Side-chain edits in a minibinder against an HTH-type transcriptional regulator

The target was the HTH-type transcriptional regulator MT1864/Rv1816-like C-terminal domain-containing protein.

Target sequence: MARRNDHTREELVNLTLSTVKDFLEENSYHELSLRKIANMIGYVPSTLVNIFGNYNLLLLHAVAQTLDELQQEAVAATKNSKDTHQALFELAYCYHDFAQKHPHRWQLVFEHNMNGAELPEWHAKRIDGMTGMLELLLAQIAPHRTESEVLQASRVLWSGVHGITLLSVDDKFFSSEPIDGKELIDNLISNYLISW

Starting binder sequence: GNDEEIEKLLKELKKLLEQLAELVAKFAAAVAKFIKKLEEAAENGGDLNSYEIQSAKSEAMFYYFKVARKKVFIAKVIAKIEEVLDDQ

Backbone model:
Amino acid sequence: MARRNDHTREELVNLTLSTVKDFLEENSYHELSLRKIANMIGYVPSTLVNIFGNYNLLLLHAVAQTLDELQQEAVAATKNSKDTHQALFELAYCYHDFAQKHPHRWQLVFEHNMNGAELPEWHAKRIDGMTGMLELLLAQIAPHRTESEVLQASRVLWSGVHGITLLSVDDKFFSSEPIDGKELIDNLISNYLISW
Amino acid sequence: GNDEEIEKLLKELKKLLEQLAELVAKFAAAVAKFIKKLEEAAENGGDLNSYEIQSAKSEAMFYYFKVARKKVFIAKVIAKIEEVLDDQ
């Protein structure tokens, strides 16, 4: 007797990624495996291999989904900013708040690696899209700066905001005295722009 | 002097405009792909927030920001040309 409730390929991709997303709201990605994910959605592991290629690529699609959601939140957070400076701070706050709200999903984003394999172009475009808003804002703030200088500043600020965010989420250096990561972000960005 | 600086700036502007035209074409194609996926989902009762639709949106946003940034640098070069022409 044929099954009438089998998912299409697209439907199964969406089911798998939403299941991983929901799991990562409460649990570390280290607790996931291809077998566990397949069991949660009522399929065998070979079905997921056929769709995603392998477990590492499945996780890369989960990272892409997280990056897409972060981009949407960043656009929303900055759309009503009174000026470009305010938009820059709100973008940084959005990144920090996203990581605090979704620590396991955020952890997967920066901990995932390709084990020496090249990053697929579709994912590289997402990463470049993620940084593109920051690059645009910096270009607008300092119209006298070259494109190369804007890209460098973007990497500096991204790395600094990421570092503050990571330490806030992990609480390794701040565990004895709580600190408002947004205050650190304010200090970093304000002092950087004064000298830049 | 000024003639050499203007020639350098015009060469830079030409290159930026060629890059902008290429980015605008890629942006339009990415938006068309996003719209097509939305239309297919709407016709089939599918999820308008599916991964595939969000992926197409993300690609469109990637080109949107590249176009916007390119326009900022084009405006900067135009402003420099105007500044040199107004000098003396």

All structures and outcomes below were computed from a model, and although plausible, none has been checked by experiment.

1. The binder edits S50->N/Y51->R/F62->Y weakened predicted binding relative to the starting design, which remained the template for further edits. Binder Y51 had packed against target L17, H61 and Q65. Arginine hydrogen-bonded to target H61 and reached V13, but gave up L17, Q65 and a backbone bond to N14. Binder N50 gained a hydrogen bond to target E10, while binder Y62 lost target G129. The lost packing may have outweighed the new bonds.

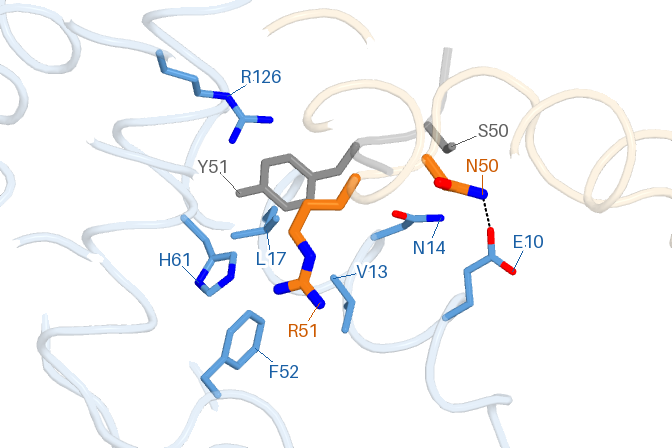
Binder edits Y51->R/S50->N, with old side chains gray and new ones orange, near target E10, N14, L17 and H61 in blue. The close-ups each come from a single predicted structure, whose polar contacts are dashed; the text goes by what most predictions agree on, which may be fewer bonds.

2. E52->H/Q54->K/S55->Y left predicted binding about the same, and the template was kept. Binder H52 added contact with target V13, and binder Y55 lay against target W122 and R126, but lysine lost the hydrogen bond from binder Q54 to target Q72. Gains and losses perhaps cancelled.

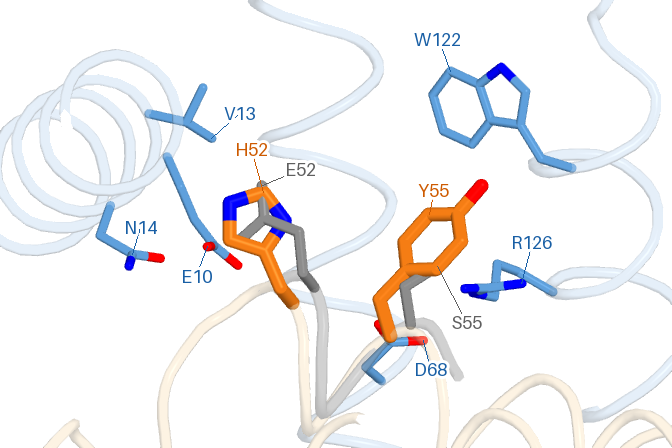
E52->H/S55->Y beside target E10, V13, W122 and R126.

3. E52->Q/K57->R/R69->N strengthened predicted binding, and this variant became the template. Binder Q52 added a hydrogen bond to target N14, and binder R57 rested against target Q72, which lysine had only grazed. Binder N69 exchanged arginine's salt bridges with target E135 and E147 for hydrogen bonds to the backbone of G132 and L136, a role suited to a short amide. Binder Y51 also gained a bond to target H61. No single edit could be credited.

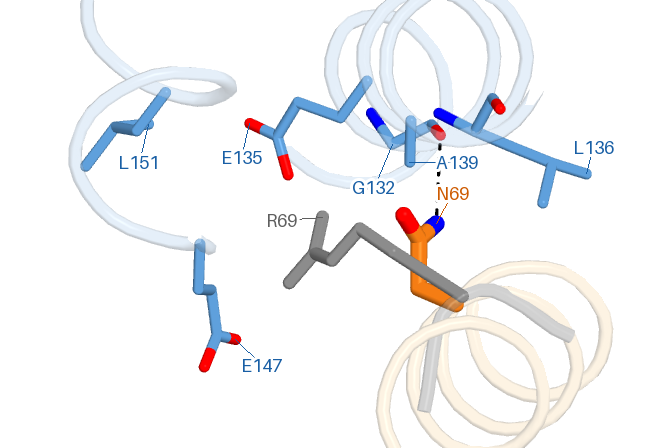
R69->N among target G132, E135, L136 and E147.

4. With Y51->K/E59->D/Y63->L, predicted binding was much weaker. Binder K51 lost the ring's contacts with target V13, H61 and Q65 and put a positive charge near target R126, probably a repulsive pairing. The shorter aspartate and the nonpolar leucine gave up, respectively, a salt bridge and a hydrogen bond to target K125.

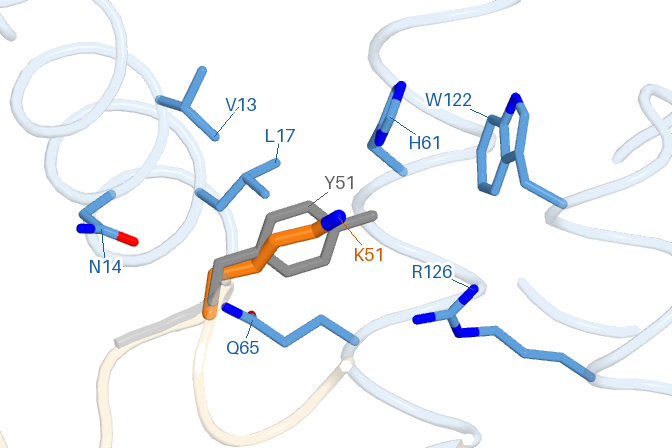
Y51->K with target V13, L17, H61, Q65 and R126.

5. Y51->E/R57->A/V72->Y also made predicted binding much weaker. The model could not place this variant reliably, so its contacts were unknown. A carboxylate may have been a poor substitute for the ring beside hydrophobic target V13 and L17.

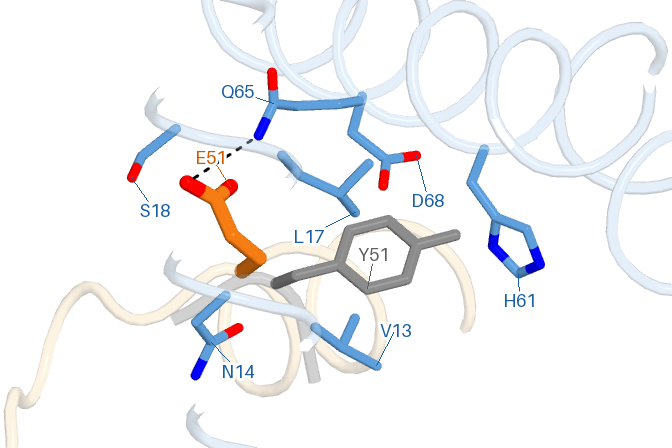
Y51->E and target V13, N14, L17 and H61.

6. N49->Q/Q54->T/F73->Y gave stronger predicted binding, and all three edits passed into the template. In a binder loop, the longer Q49 hydrogen-bonded to target Q72, whereas asparagine had made no lasting contact. Binder position 54 released target Q72 and bonded to target D68 through the threonine hydroxyl. Binder Y73 kept only target E147 of phenylalanine's partners, so the rearranged hydrogen bonds seemed the likelier source of the gain.

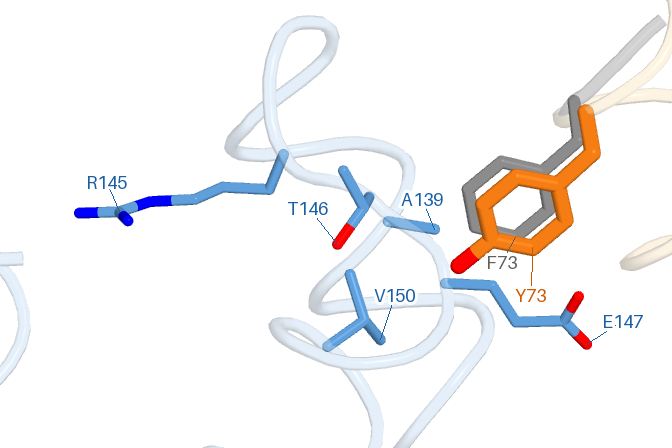
F73->Y near target A139, T146, E147 and V150.

7. After N44->K/F62->M/N69->K, predicted binding was far weaker, with no dependable bound structure. In the template, binder N44 had no persistent partner, so the likelier causes were removing the ring from target K125, D128 and G129, or the amide from the target backbone.

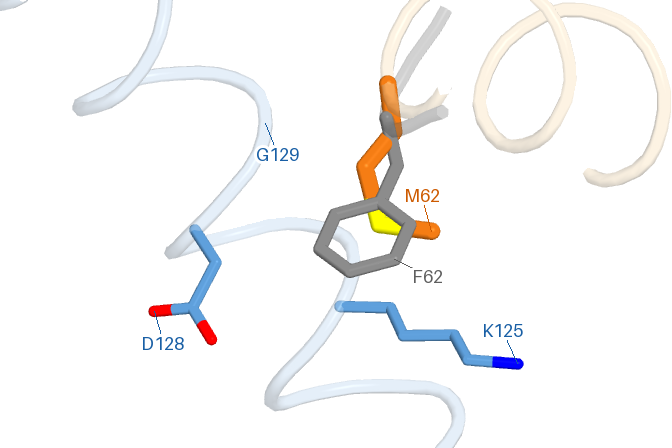
F62->M overlaid on the template's pose, with target K125, D128 and G129.

8. Y51->I/E59->W/Y63->Q weakened predicted binding greatly. Isoleucine still touched target L17 and Q65, but no longer V13, H61 or A64, suggesting that hydrophobicity alone could not replace tyrosine's reach. Target K125 lost both polar partners and merely lay against the tryptophan. The hydrogen bonds of binder Q49 and T54 also disappeared.

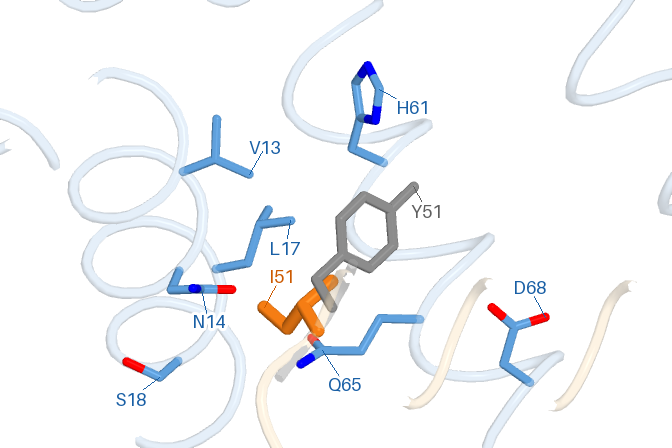
Y51->I amid target N14, L17, H61 and Q65.

9. T54->K/M61->L/Y73->F produced weaker predicted binding. Binder F73 regained target A139, T146 and V150, and binder L61 kept target Q71. However, lysine lost threonine's bond to target D68, and binder Q49 let go of target Q72. These polar links apparently mattered more than the recovered packing.

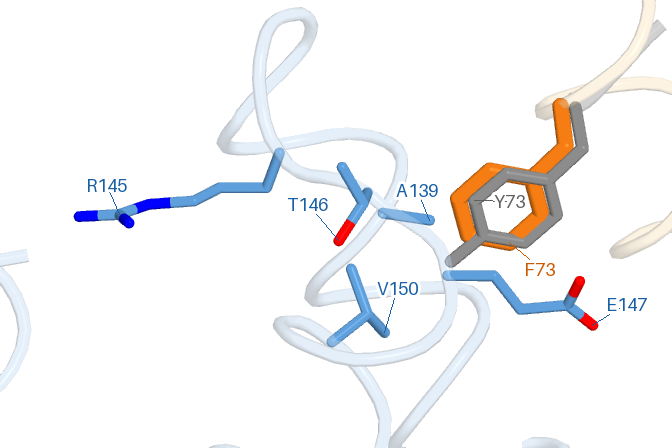
Y73->F beside target A139, T146, E147 and V150.

10. For Y51->L/R57->M/N69->V, predicted binding was much weaker. Leucine preserved most of tyrosine's packing but could not hydrogen-bond to target H61. Methionine only brushed target Q72, and valine touched target L136 without asparagine's bonds to the backbone. Nonpolar replacements seemed ill suited to these partly polar sites.

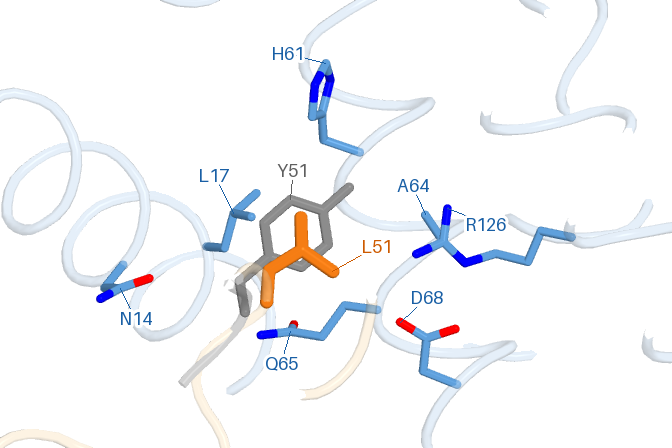
Y51->L with target L17, H61, A64 and Q65.

11. S58->E/F62->H/Y73->N left predicted binding far weaker and the binder's position uncertain. Binder S58 had hydrogen-bonded to target D68, so glutamate there may have brought two negative charges together, although no reliable contacts were available to support this.

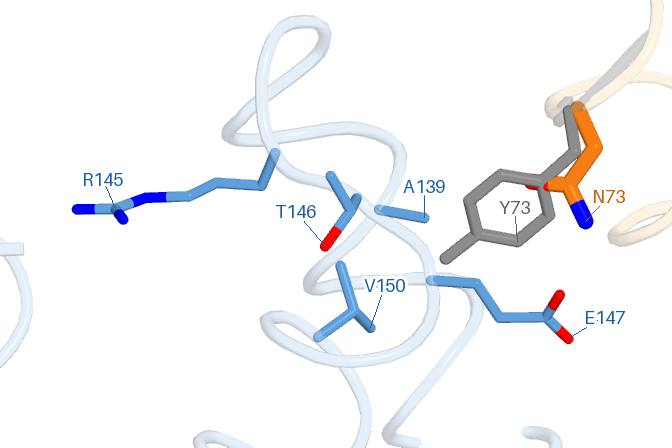
Y73->N superimposed on the template's pose, near target A139, T146 and E147.

12. Y51->W/V72->I/K76->P weakened predicted binding. Tryptophan kept tyrosine's packing partners and added target R126, but lost the bond to H61. Isoleucine only skimmed target A139. Proline, which tends to disrupt helices, lost lysine's contacts with target P143 and R145. Binder R57 gained a hydrogen bond to target Q72, while binder Q49 and T54 lost theirs.

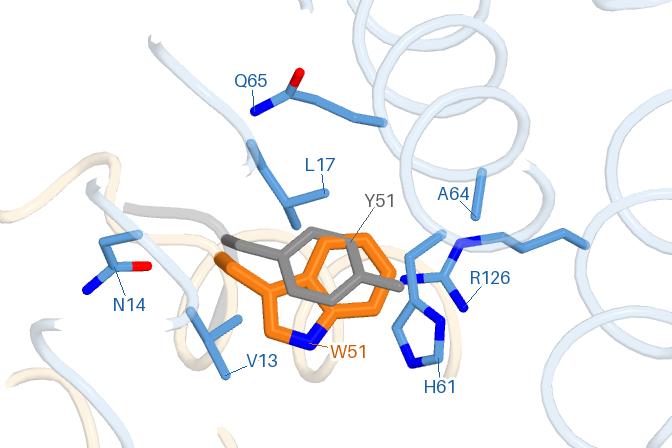
Y51->W among target V13, L17, H61 and R126.

13. F62->L/F65->M/K76->Q led to much weaker predicted binding. Leucine lost target G129 and methionine lost target L136, suggesting that flat rings covered this glycine-bearing target helix better. Binder Q76 bonded to the backbone of target P143 and R145, but binder Q49, Y51 and T54 each lost a hydrogen bond.

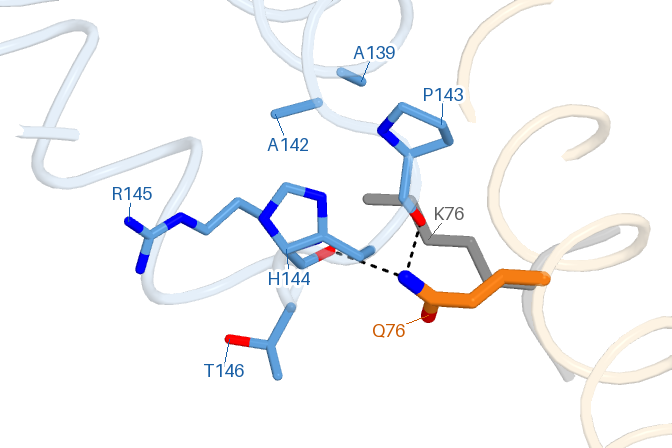
K76->Q beside target P143, H144 and R145.

14. With E59->R/M61->L/F65->G, predicted binding was again much weaker, and no trustworthy complex emerged. Arginine may have repelled target K125, glutamate's former partner. Glycine removed the ring that had covered target G132, M133 and L136, and may also have loosened the binder helix.

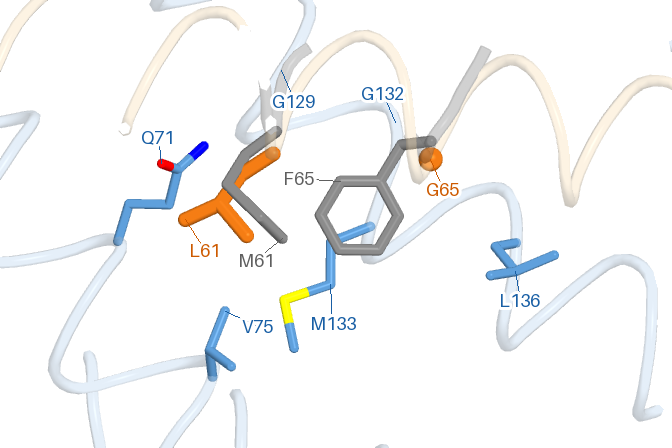
F65->G/M61->L laid over the template's pose, with target Q71, G132, M133 and L136.

15. F62->Q/Y63->W/N69->L resulted in weaker predicted binding. Glutamine lost target D128, tryptophan lacked tyrosine's bond to target K125, and leucine lay against target E135 and L136 without bonding to the backbone. Binder Q49 and Y51 also lost hydrogen bonds, which new packing elsewhere apparently did not offset.

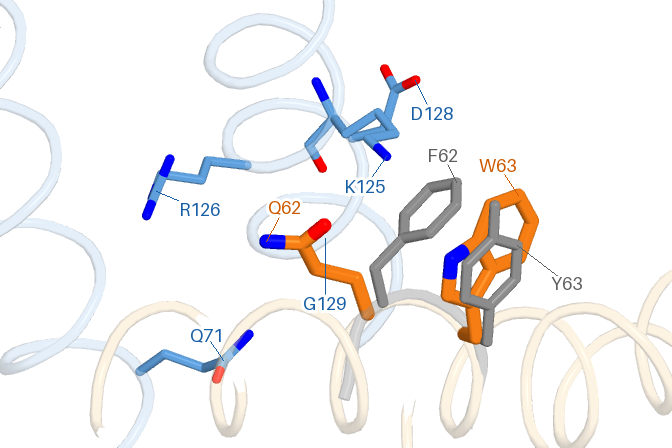
F62->Q/Y63->W near target K125, D128 and G129.

16. R57->S/M61->Y/Y63->E made predicted binding weaker. Binder Y61 reached target V75 as well as Q71, but the short serine scarcely met target Q72. Glutamate, despite its complementary charge, did not keep tyrosine's link to target K125.

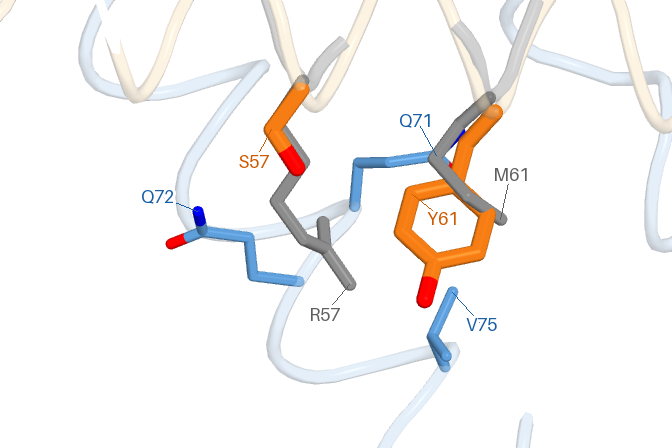
M61->Y/R57->S with target Q71, Q72 and V75.

The best design was variant 6, carrying N49->Q/E52->Q/Q54->T/K57->R/R69->N/F73->Y. Its predicted binding was much stronger than the starting binder's, and its interface was modelled with confidence.

Final binder sequence: GNDEEIEKLLKELKKLLEQLAELVAKFAAAVAKFIKKLEEAAENGGDLQSYQITSARSEAMFYYFKVANKKVYIAKVIAKIEEVLDDQ

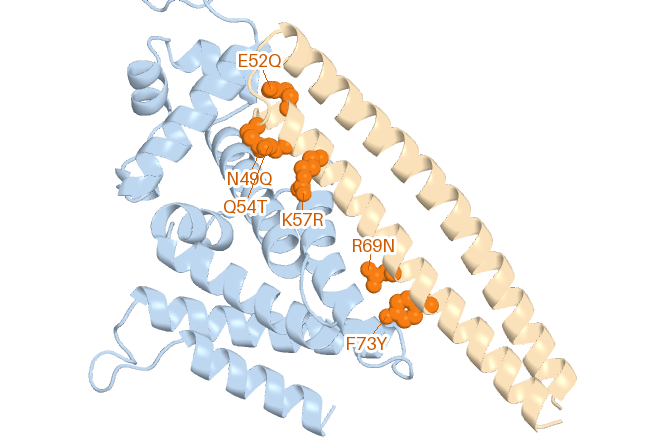
The final complex, with the target pale blue, the binder pale orange and side chains that differ from the start as orange spheres.

The predictions favored an interface carried by the binder's second helix, combining aromatic packing with well-placed hydrogen bonds. Binder Y51 spanned target V13, L17, H61, A64 and Q65 and bonded to H61, while binder F62 and F65 covered the target helix from K125 to L136. Every variant replacing one of these rings had weaker predicted binding, although each included other edits.

Around the rings, the predictions favored polar side chains: binder Q49 and R57 at target Q72, binder Q52 at target N14, the small hydroxyl-bearing binder T54 and S58 at target D68, binder E59 and Y63 at target K125, and binder N69 and K76 as donors to the target backbone. They argued against charged or aliphatic residues at binder position 51, glycine or proline in the contact helix, and trading hydrogen bonds for extra packing.